# Replacements in a nanobody designed against RsfS

The binder, a nanobody, covers a surface of the ribosomal silencing factor RsfS from Eubacteriales where helices and strands present aromatic and aliphatic side chains, along with several polar and charged groups. All structures and binding effects described here are computed predictions, and none has been measured.

Target sequence: MDSKTMAMAAAKALYDRKGEHVDVIHVADMTIIADYMVLASGNSPIQVRALCDDLQEKMAEQGVDCIRLEGYASGRWIVCDYGDLLVHIFHKEEREFYNLERLWSDGGNVERYEG

Starting binder sequence: QVQLQESGGGLVQPGGSLRLSCTASESISNSLALGWYRQISGKERELVARIFVIYNKPDYSDSVKGRFTITRDNTKNTVYLQMNSLKRGDTAVYYCNADRESDYGIEHIWGQGTQVTVSS

This is the structural model for those sequences.
Amino acid sequence: MDSKTMAMAAAKALYDRKGEHVDVIHVADMTIIADYMVLASGNSPIQVRALCDDLQEKMAEQGVDCIRLEGYASGRWIVCDYGDLLVHIFHKEEREFYNLERLWSDGGNVERYEG
Amino acid sequence: QVQLQESGGGLVQPGGSLRLSCTASESISNSLALGWYRQISGKERELVARIFVIYNKPDYSDSVKGRFTITRDNTKNTVYLQMNSLKRGDTAVYYCNADRESDYGIEHIWGQGTQVTVSS
Repeated sequence: MDSKTMAMAAAKALYDRKGEHVDVIHVADMTIIADYMVLASGNSPIQVRALCDDLQEKMAEQGVDCIRLEGYASGRWIVCDYGDLLVHIFHKEEREFYNLERLWSDGGNVERYEG
Repeated sequence: QVQLQESGGGLVQPGGSLRLSCTASESISNSLALGWYRQISGKERELVARIFVIYNKPDYSDSVKGRFTITRDNTKNTVYLQMNSLKRGDTAVYYCNADRESDYGIEHIWGQGTQVTVSS
């Protein structure tokens, strides 16, 4: 599965599970770490963990397994590493504080997933 | 308990340069973010520069972009802030920060602060 298709699948999984402000960021021109980043927010640590659980289930149904998972226990900032895709699931407070969209935006590479 | 110690503050003329250092009492290589904030008299503490460790990517406030550079040396557990082309508006107490993951949340660890004064 190519990196754009993975990013859109992850965005859909998060959106369908009621993740807030699901953004897809194309970063291949800015870093070698990934081609895409997907960001989403939850309103509580429980919701953030649930988003991560559903993301992993939906991606696994398509044959894509998470390589590494960080931050699950706290539910404040979870990073799901899919290689060419990095998924960031934030509690809404940490989303605002860290503001990764601003860090990686070039004015044209951020897309809000709306279904 | 991680302790952060800032150094390098002082008095400098406009247009001058300073280099701030922040040394941690133990490894900070597993931090989420490492950085510098400042408190200008009469204002709230604001971001100056930080490094997101997973990306090794600097994030600068607009007011310092192009003038300040954040770097780190993991072998010395140290974070640096090179401040060039200093302006009177940069006068503030500068605080080192490390954000660490725990099972119960993200812990924000702060140094005591170092004064930077830009005055002729």

Numbering is sequential along each chain, without an antibody scheme. In the starting model, the binder's CDR2 lies against target I33, M37, L100, L103 and W104 and reaches target W77 and Y98. CDR1 also meets target W77, while CDR3 contacts target S74, R76, F97 and Y98. Each candidate is made from, and compared with, the parent sequence, meaning the best design so far. All replacements are in the binder.

1. With the parent sequence as the baseline, R50H, Y55A, G105A and I106N greatly lower predicted affinity. No reliable bound arrangement emerges. In the parent, binder R50 hydrogen-bonds to the backbone of target F97 and Y98, and binder Y55 rests against target I33, M37, L86, H88 and W104. Shortening these CDR2 side chains could remove that support, although no single replacement can be blamed.

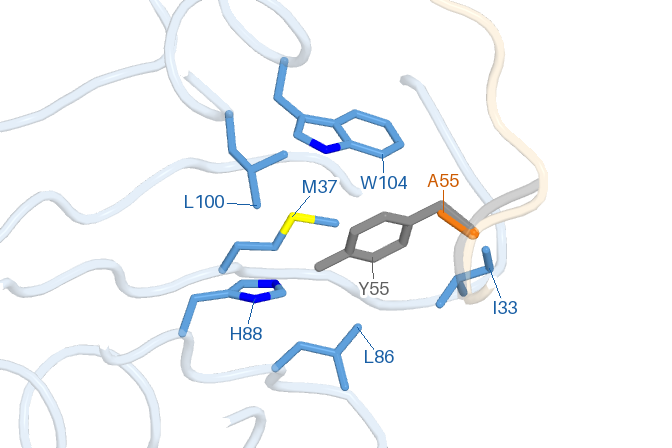
Y55A is laid onto the parent pose near target I33, M37, H88 and W104, with the old side chain gray, the new one orange and target residues blue. These views use one predicted model apiece and draw its polar contacts as dashes; a bond that most other predictions lack is treated as absent in the text.

2. F52V makes predicted binding essentially no different. In CDR2, the phenylalanine contacts target W77, Y98, L100 and L103, whereas valine reaches only the leucines. That aliphatic contact may be sufficient here. The parent sequence keeps F52.

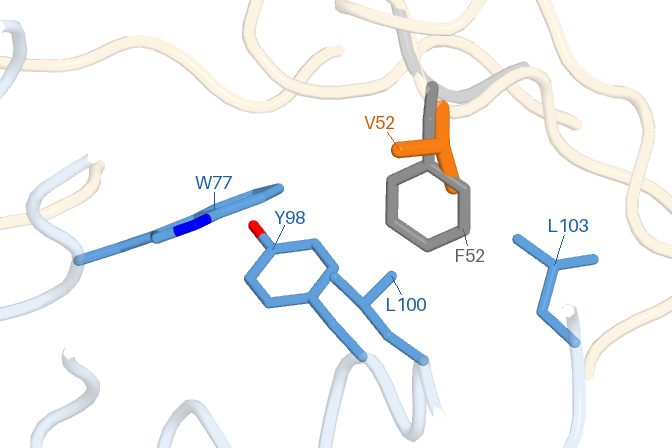
F52V is shown with target W77, Y98, L100 and L103.

3. The model suggests that D99N leaves affinity lower than before. Both side chains hydrogen-bond from CDR3 to target Y98, while binder Y55 trades target L86 for L100. A carboxylate may accept the bond more strongly than a neutral amide, but the contacts do not settle the cause.

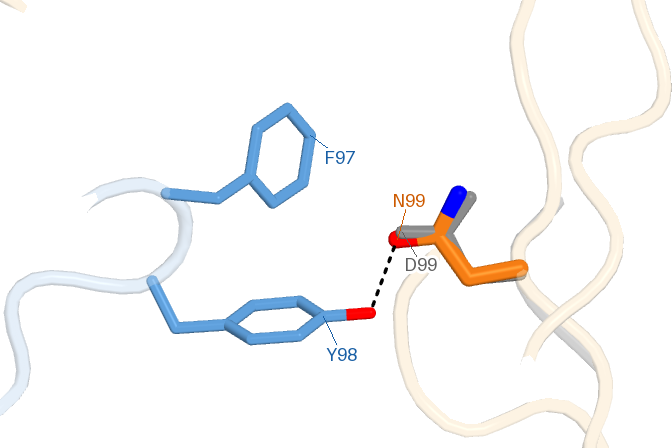
D99N is shown with target F97 and Y98.

4. Under A33T, interaction with the target is predicted to be favoured. The CDR1 alanine only grazes target Y98, whereas the larger threonine packs against it, plausibly filling spare room beside the ring. Binder I106 also gains contact with target Y98, and binder I54 loosens from target V79. A33T enters the parent sequence.

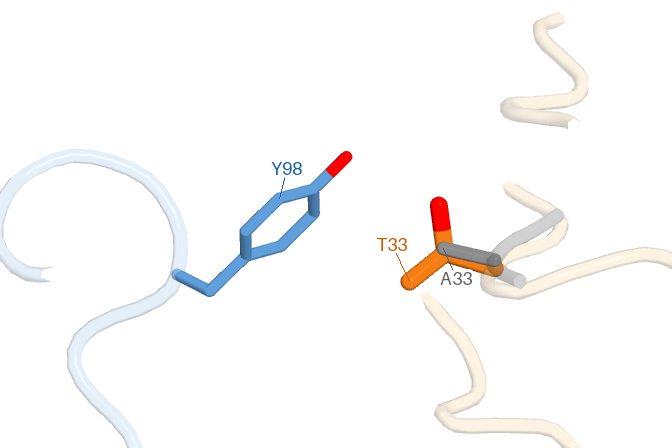
A33T is shown with target Y98.

5. Carrying L32M, D59L, D99L and I106V, the nanobody is expected to bind far more weakly than the parent sequence. Its placement is too uncertain to assign new contacts. Leucine cannot make the hydrogen bond from binder D99 to target Y98, and the other replacements alter side chains that lie against target R76, W77, Y98 and L103. Any of these changes could contribute.

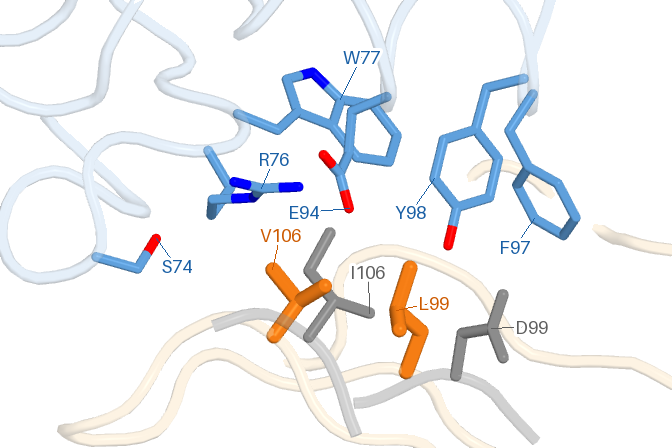
I106V and D99L are shown with target R76, W77, E94 and Y98.

6. Relative to the parent sequence, F52W, K57I, D59F and D99V sharply lower computed affinity. The model finds no dependable pose. Bulkier rings at binder positions 52 and 59 may crowd target L103, which binder K57 also contacts, and valine at binder position 99 has no polar group to offer target Y98.

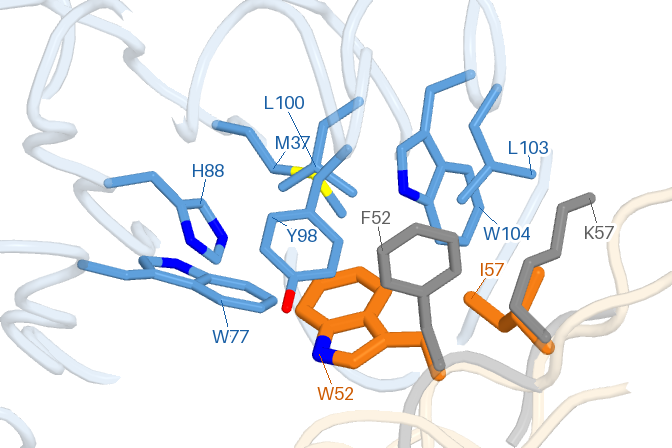
F52W and K57I are laid onto the parent pose near target W77, Y98, L103 and W104.

7. G105E makes no appreciable difference to modelled binding. Like glycine, glutamate at this CDR3 position only brushes target S74 and R76, and it forms no salt bridge with the arginine. Binder I106 loses its contact with target Y98 at no evident cost. The replacement is not retained.

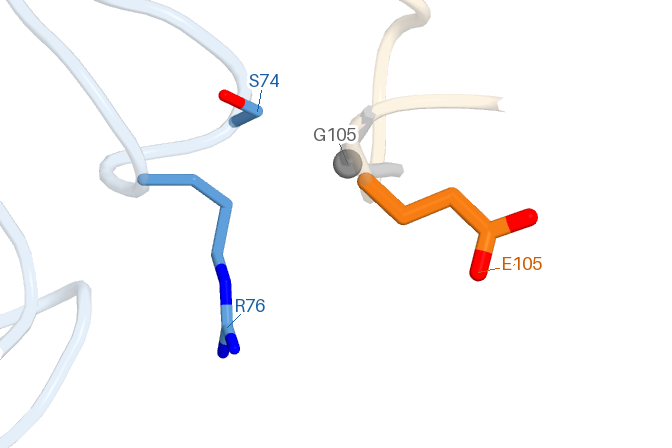
G105E is shown with target S74 and R76.

8. The model suggests that Y55R leaves affinity far lower than before. The tyrosine occupies a largely nonpolar patch formed by target I33, M37, L86, H88 and W104, and hydrogen-bonds to the histidine. With arginine, the binder cannot be placed reliably. A flexible, charged side chain probably fits poorly here and is costly to remove from water.

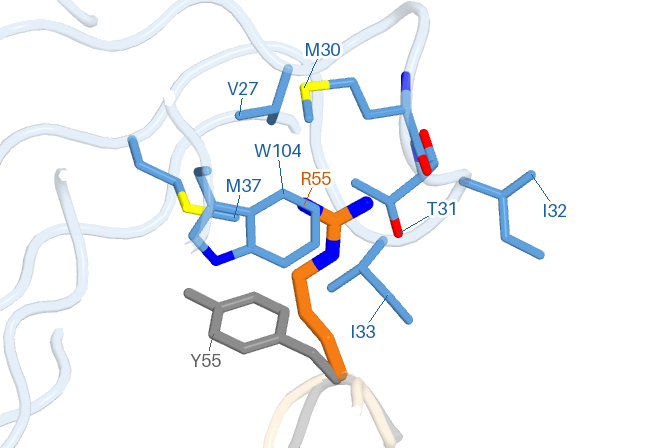
Y55R is laid onto the parent pose near target I32, I33, M37 and W104.

9. Under R50T, interaction with the target is predicted to be strongly disfavoured. Arginine lies against target Y98 and hydrogen-bonds to the backbone of target F97 and Y98, whereas threonine makes no lasting contact. The likely reason is reach, since arginine carries its hydrogen-bond donors at the end of a long chain.

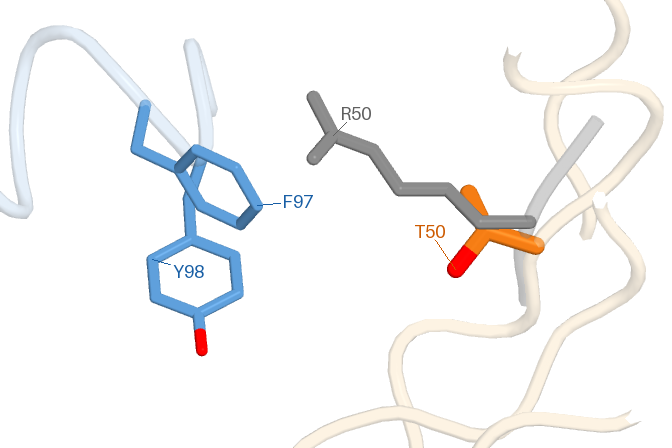
R50T is shown with target F97 and Y98.

10. Carrying D99E, S102E, G105A and I106L, the nanobody is predicted to be a much weaker binder than the parent sequence. Within CDR3, E99 keeps the hydrogen bond to target Y98, and E102 has no stable partner. Binder L106 keeps target R76 but exchanges target W77 and Y98 for E94. The lost aromatic packing may matter, but binder E101 gains bonds to the backbone of target A73 and S74, so the contacts do not readily explain so large a decline.

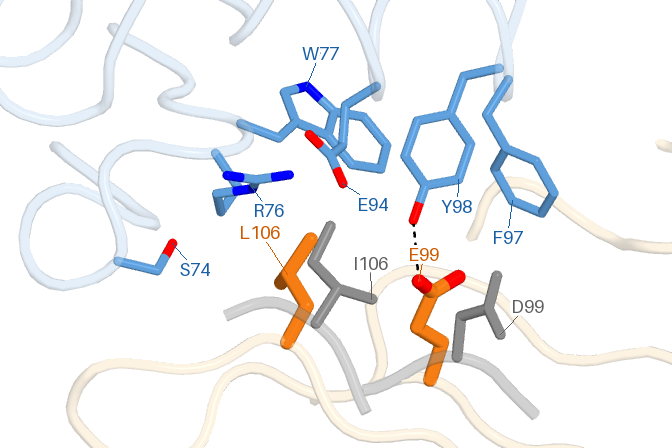
I106L and D99E are shown with target R76, W77, E94 and Y98.

11. Against the parent baseline, F52D, Y55F, D99S and S102K greatly reduce predicted affinity. No well-defined complex results. Aspartate at binder position 52 would put a charge among target W77, Y98, L100 and L103, and serine at binder position 99 may fall short of target Y98. The individual effects cannot be separated.

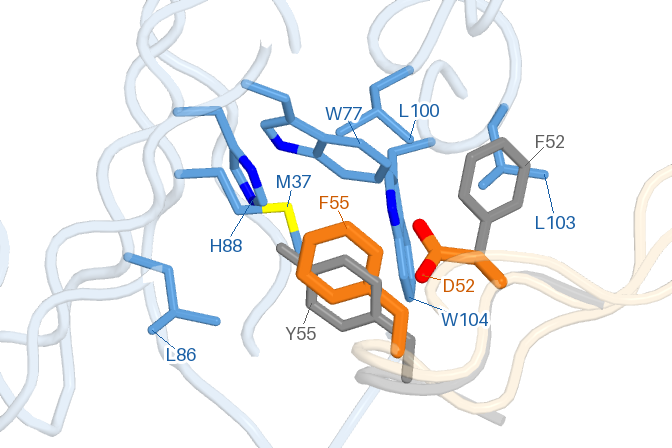
Y55F and F52D are laid onto the parent pose near target M37, W77, H88, L100 and L103.

12. I54L makes predicted binding stronger. In CDR2, isoleucine lightly touches target I33 and V79, whereas leucine lightly touches target strand residues V79, L86 and H88. Moving the side-chain branch outward may suit that surface, although such marginal contacts give only a weak explanation. I54L joins A33T in the parent sequence.

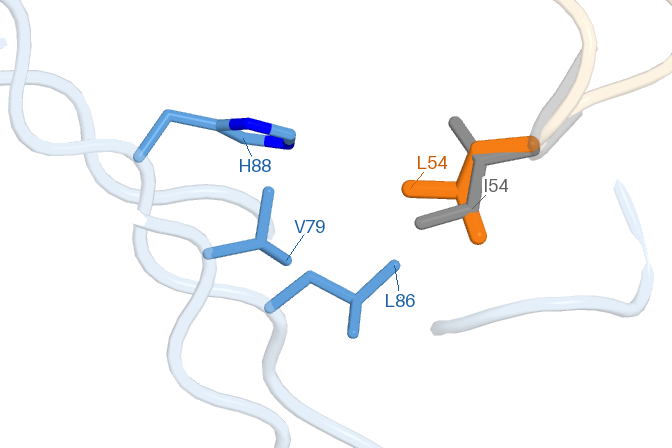
I54L is shown with target V79, L86 and H88.

13. The model suggests that Y55F, E101D, S102T and Y104T leave affinity higher than before. Binder F55 gives up the hydrogen bond to target H88 and the contact with target L86, but adds target L100 and L103, which suit a nonpolar ring. In CDR3, D101 preserves the hydrogen bond to target S74, while T102 and T104 remain peripheral. Binder D103 now meets target A73 and forms a backbone-to-backbone hydrogen bond with target S74, and binder L54 settles against target V79. The gain belongs to the set, and all four replacements are carried forward.

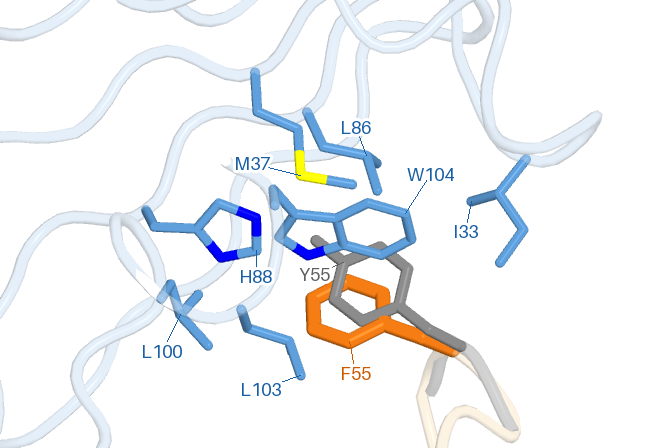
Y55F is shown with target I33, M37, L86, H88, L100, L103 and W104.

14. Under F52I, the modelled interaction is disfavoured. Isoleucine retains target L103 but loses target W77, Y98 and L100. Valine was tolerated in candidate 2 while still reaching target L100, so that contact may matter more than the ring itself, although the two candidates have different parents.

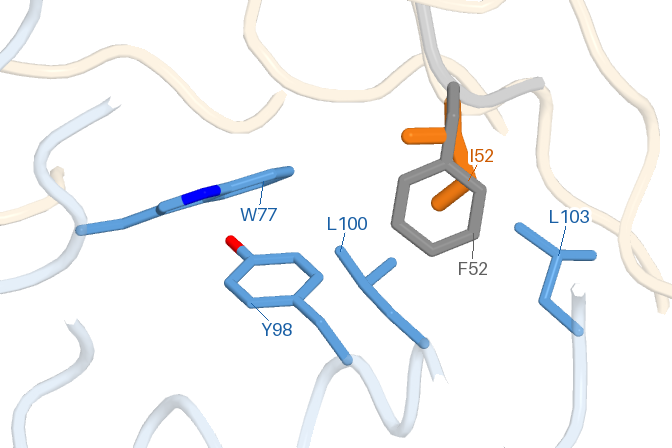
F52I is shown with target W77, Y98, L100 and L103.

15. Carrying G105S, the nanobody is expected to bind about as well as the parent sequence. Serine skims target S74 and R76 just as glycine does, with no new hydrogen bond. Together with G105E, this suggests a tolerant position at the rim of the interface. Glycine stays.

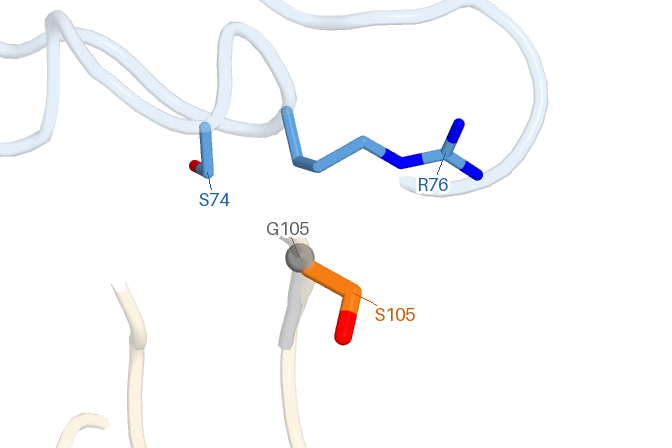
G105S is shown with target S74 and R76.

16. With the parent sequence as the baseline, F52P, L54V, D59Y and D99S steeply lower computed affinity. The bound geometry is unresolved. Tyrosine cannot reproduce the salt bridge between binder D59 and target R102, and proline may distort CDR2. The shorter side chains at binder positions 54 and 99 may also lose target V79 and Y98, respectively.

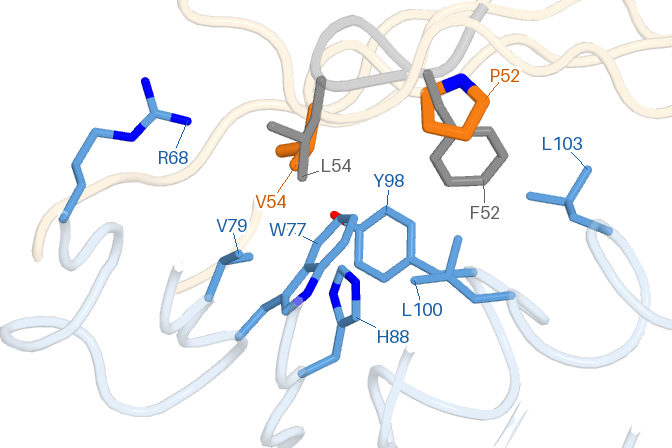
F52P and L54V are shown with target W77, V79, Y98, L100 and L103.

17. The model suggests that R50M, F52Y, G105K and I106V leave affinity much lower than before. Binder M50 holds no persistent contact, and binder H108 loses target F97. Binder Y52 gains a bond to the backbone of target Y98 but loses target W77, while the replaced CDR3 positions keep their partners. Given the result for R50T, loss of the arginine is a plausible contributor.

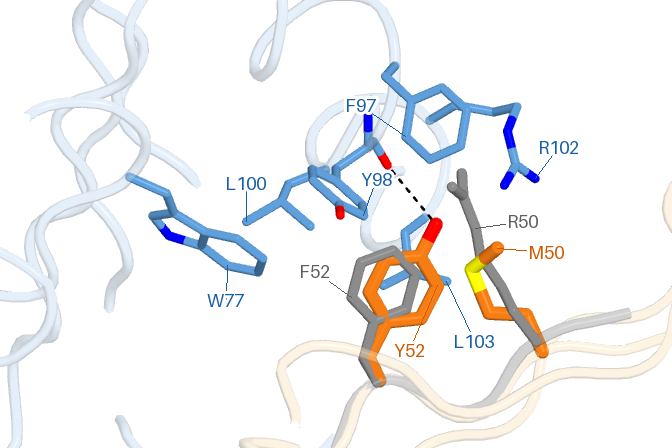
F52Y and R50M are shown with target W77, F97, Y98, L100 and L103.

18. Under R50G, interaction with the target is predicted to be heavily disfavoured. Removing the side chain abolishes its bonds to the backbone of target F97 and Y98, and binder H108 again loses target F97. It also removes a positive charge near target R102, but any relief from repulsion appears too small to compensate.

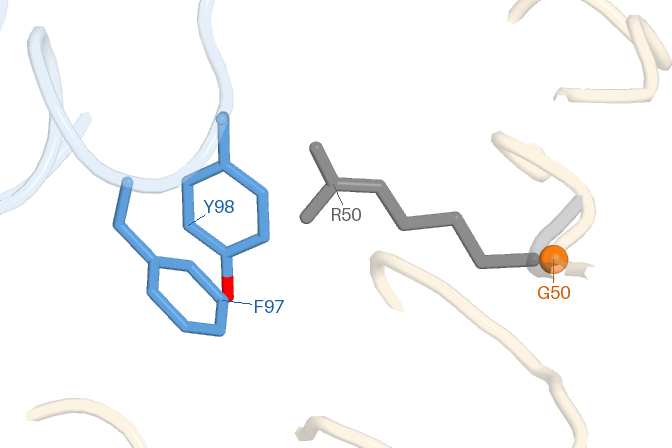
R50G is shown with target F97 and Y98.

The best design overall is candidate 13, which carries A33T, I54L, Y55F, E101D, S102T and Y104T. It is predicted to bind far better than the starting sequence, and its interface is modelled with confidence.

Final binder sequence: QVQLQESGGGLVQPGGSLRLSCTASESISNSLTLGWYRQISGKERELVARIFVLFNKPDYSDSVKGRFTITRDNTKNTVYLQMNSLKRGDTAVYYCNADRDTDTGIEHIWGQGTQVTVSS

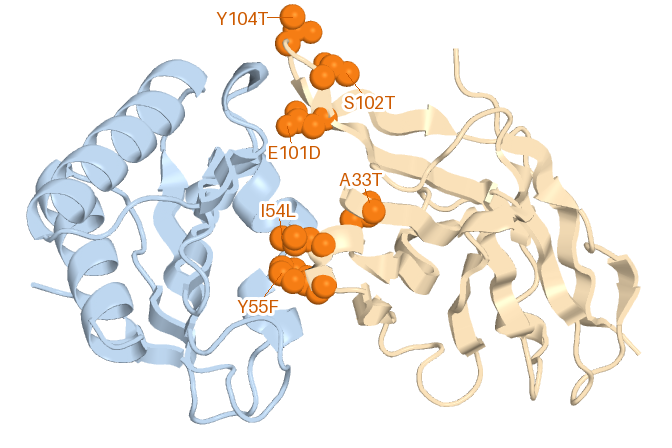
The final complex is shown with the target pale blue, the binder pale orange and the side chains that differ from the start as orange spheres.

Against this target, the predictions favour a hydrophobic CDR2 face supported by well-placed polar groups. Binder position 50 calls for arginine, which reaches the backbone of target F97 and Y98. Binder position 55 calls for an aromatic ring against target I33, M37, H88 and W104, and the tyrosine hydroxyl appears dispensable. At binder position 52, phenylalanine or valine maintains contact with target L100 and L103. Leucine is preferred to isoleucine at binder position 54, and target Y98 is best served by binder T33 and D99.

The favoured design also keeps binder D59 paired with target R102, binder D101 and D103 bonded to target S74, and binder I106 against target R76, although none of these positions is tested alone. Binder position 105 accepts glutamate or serine without benefit. The predictions argue against shortening binder R50, placing a charged side chain such as arginine at position 55, using isoleucine at position 52, or neutralising D99.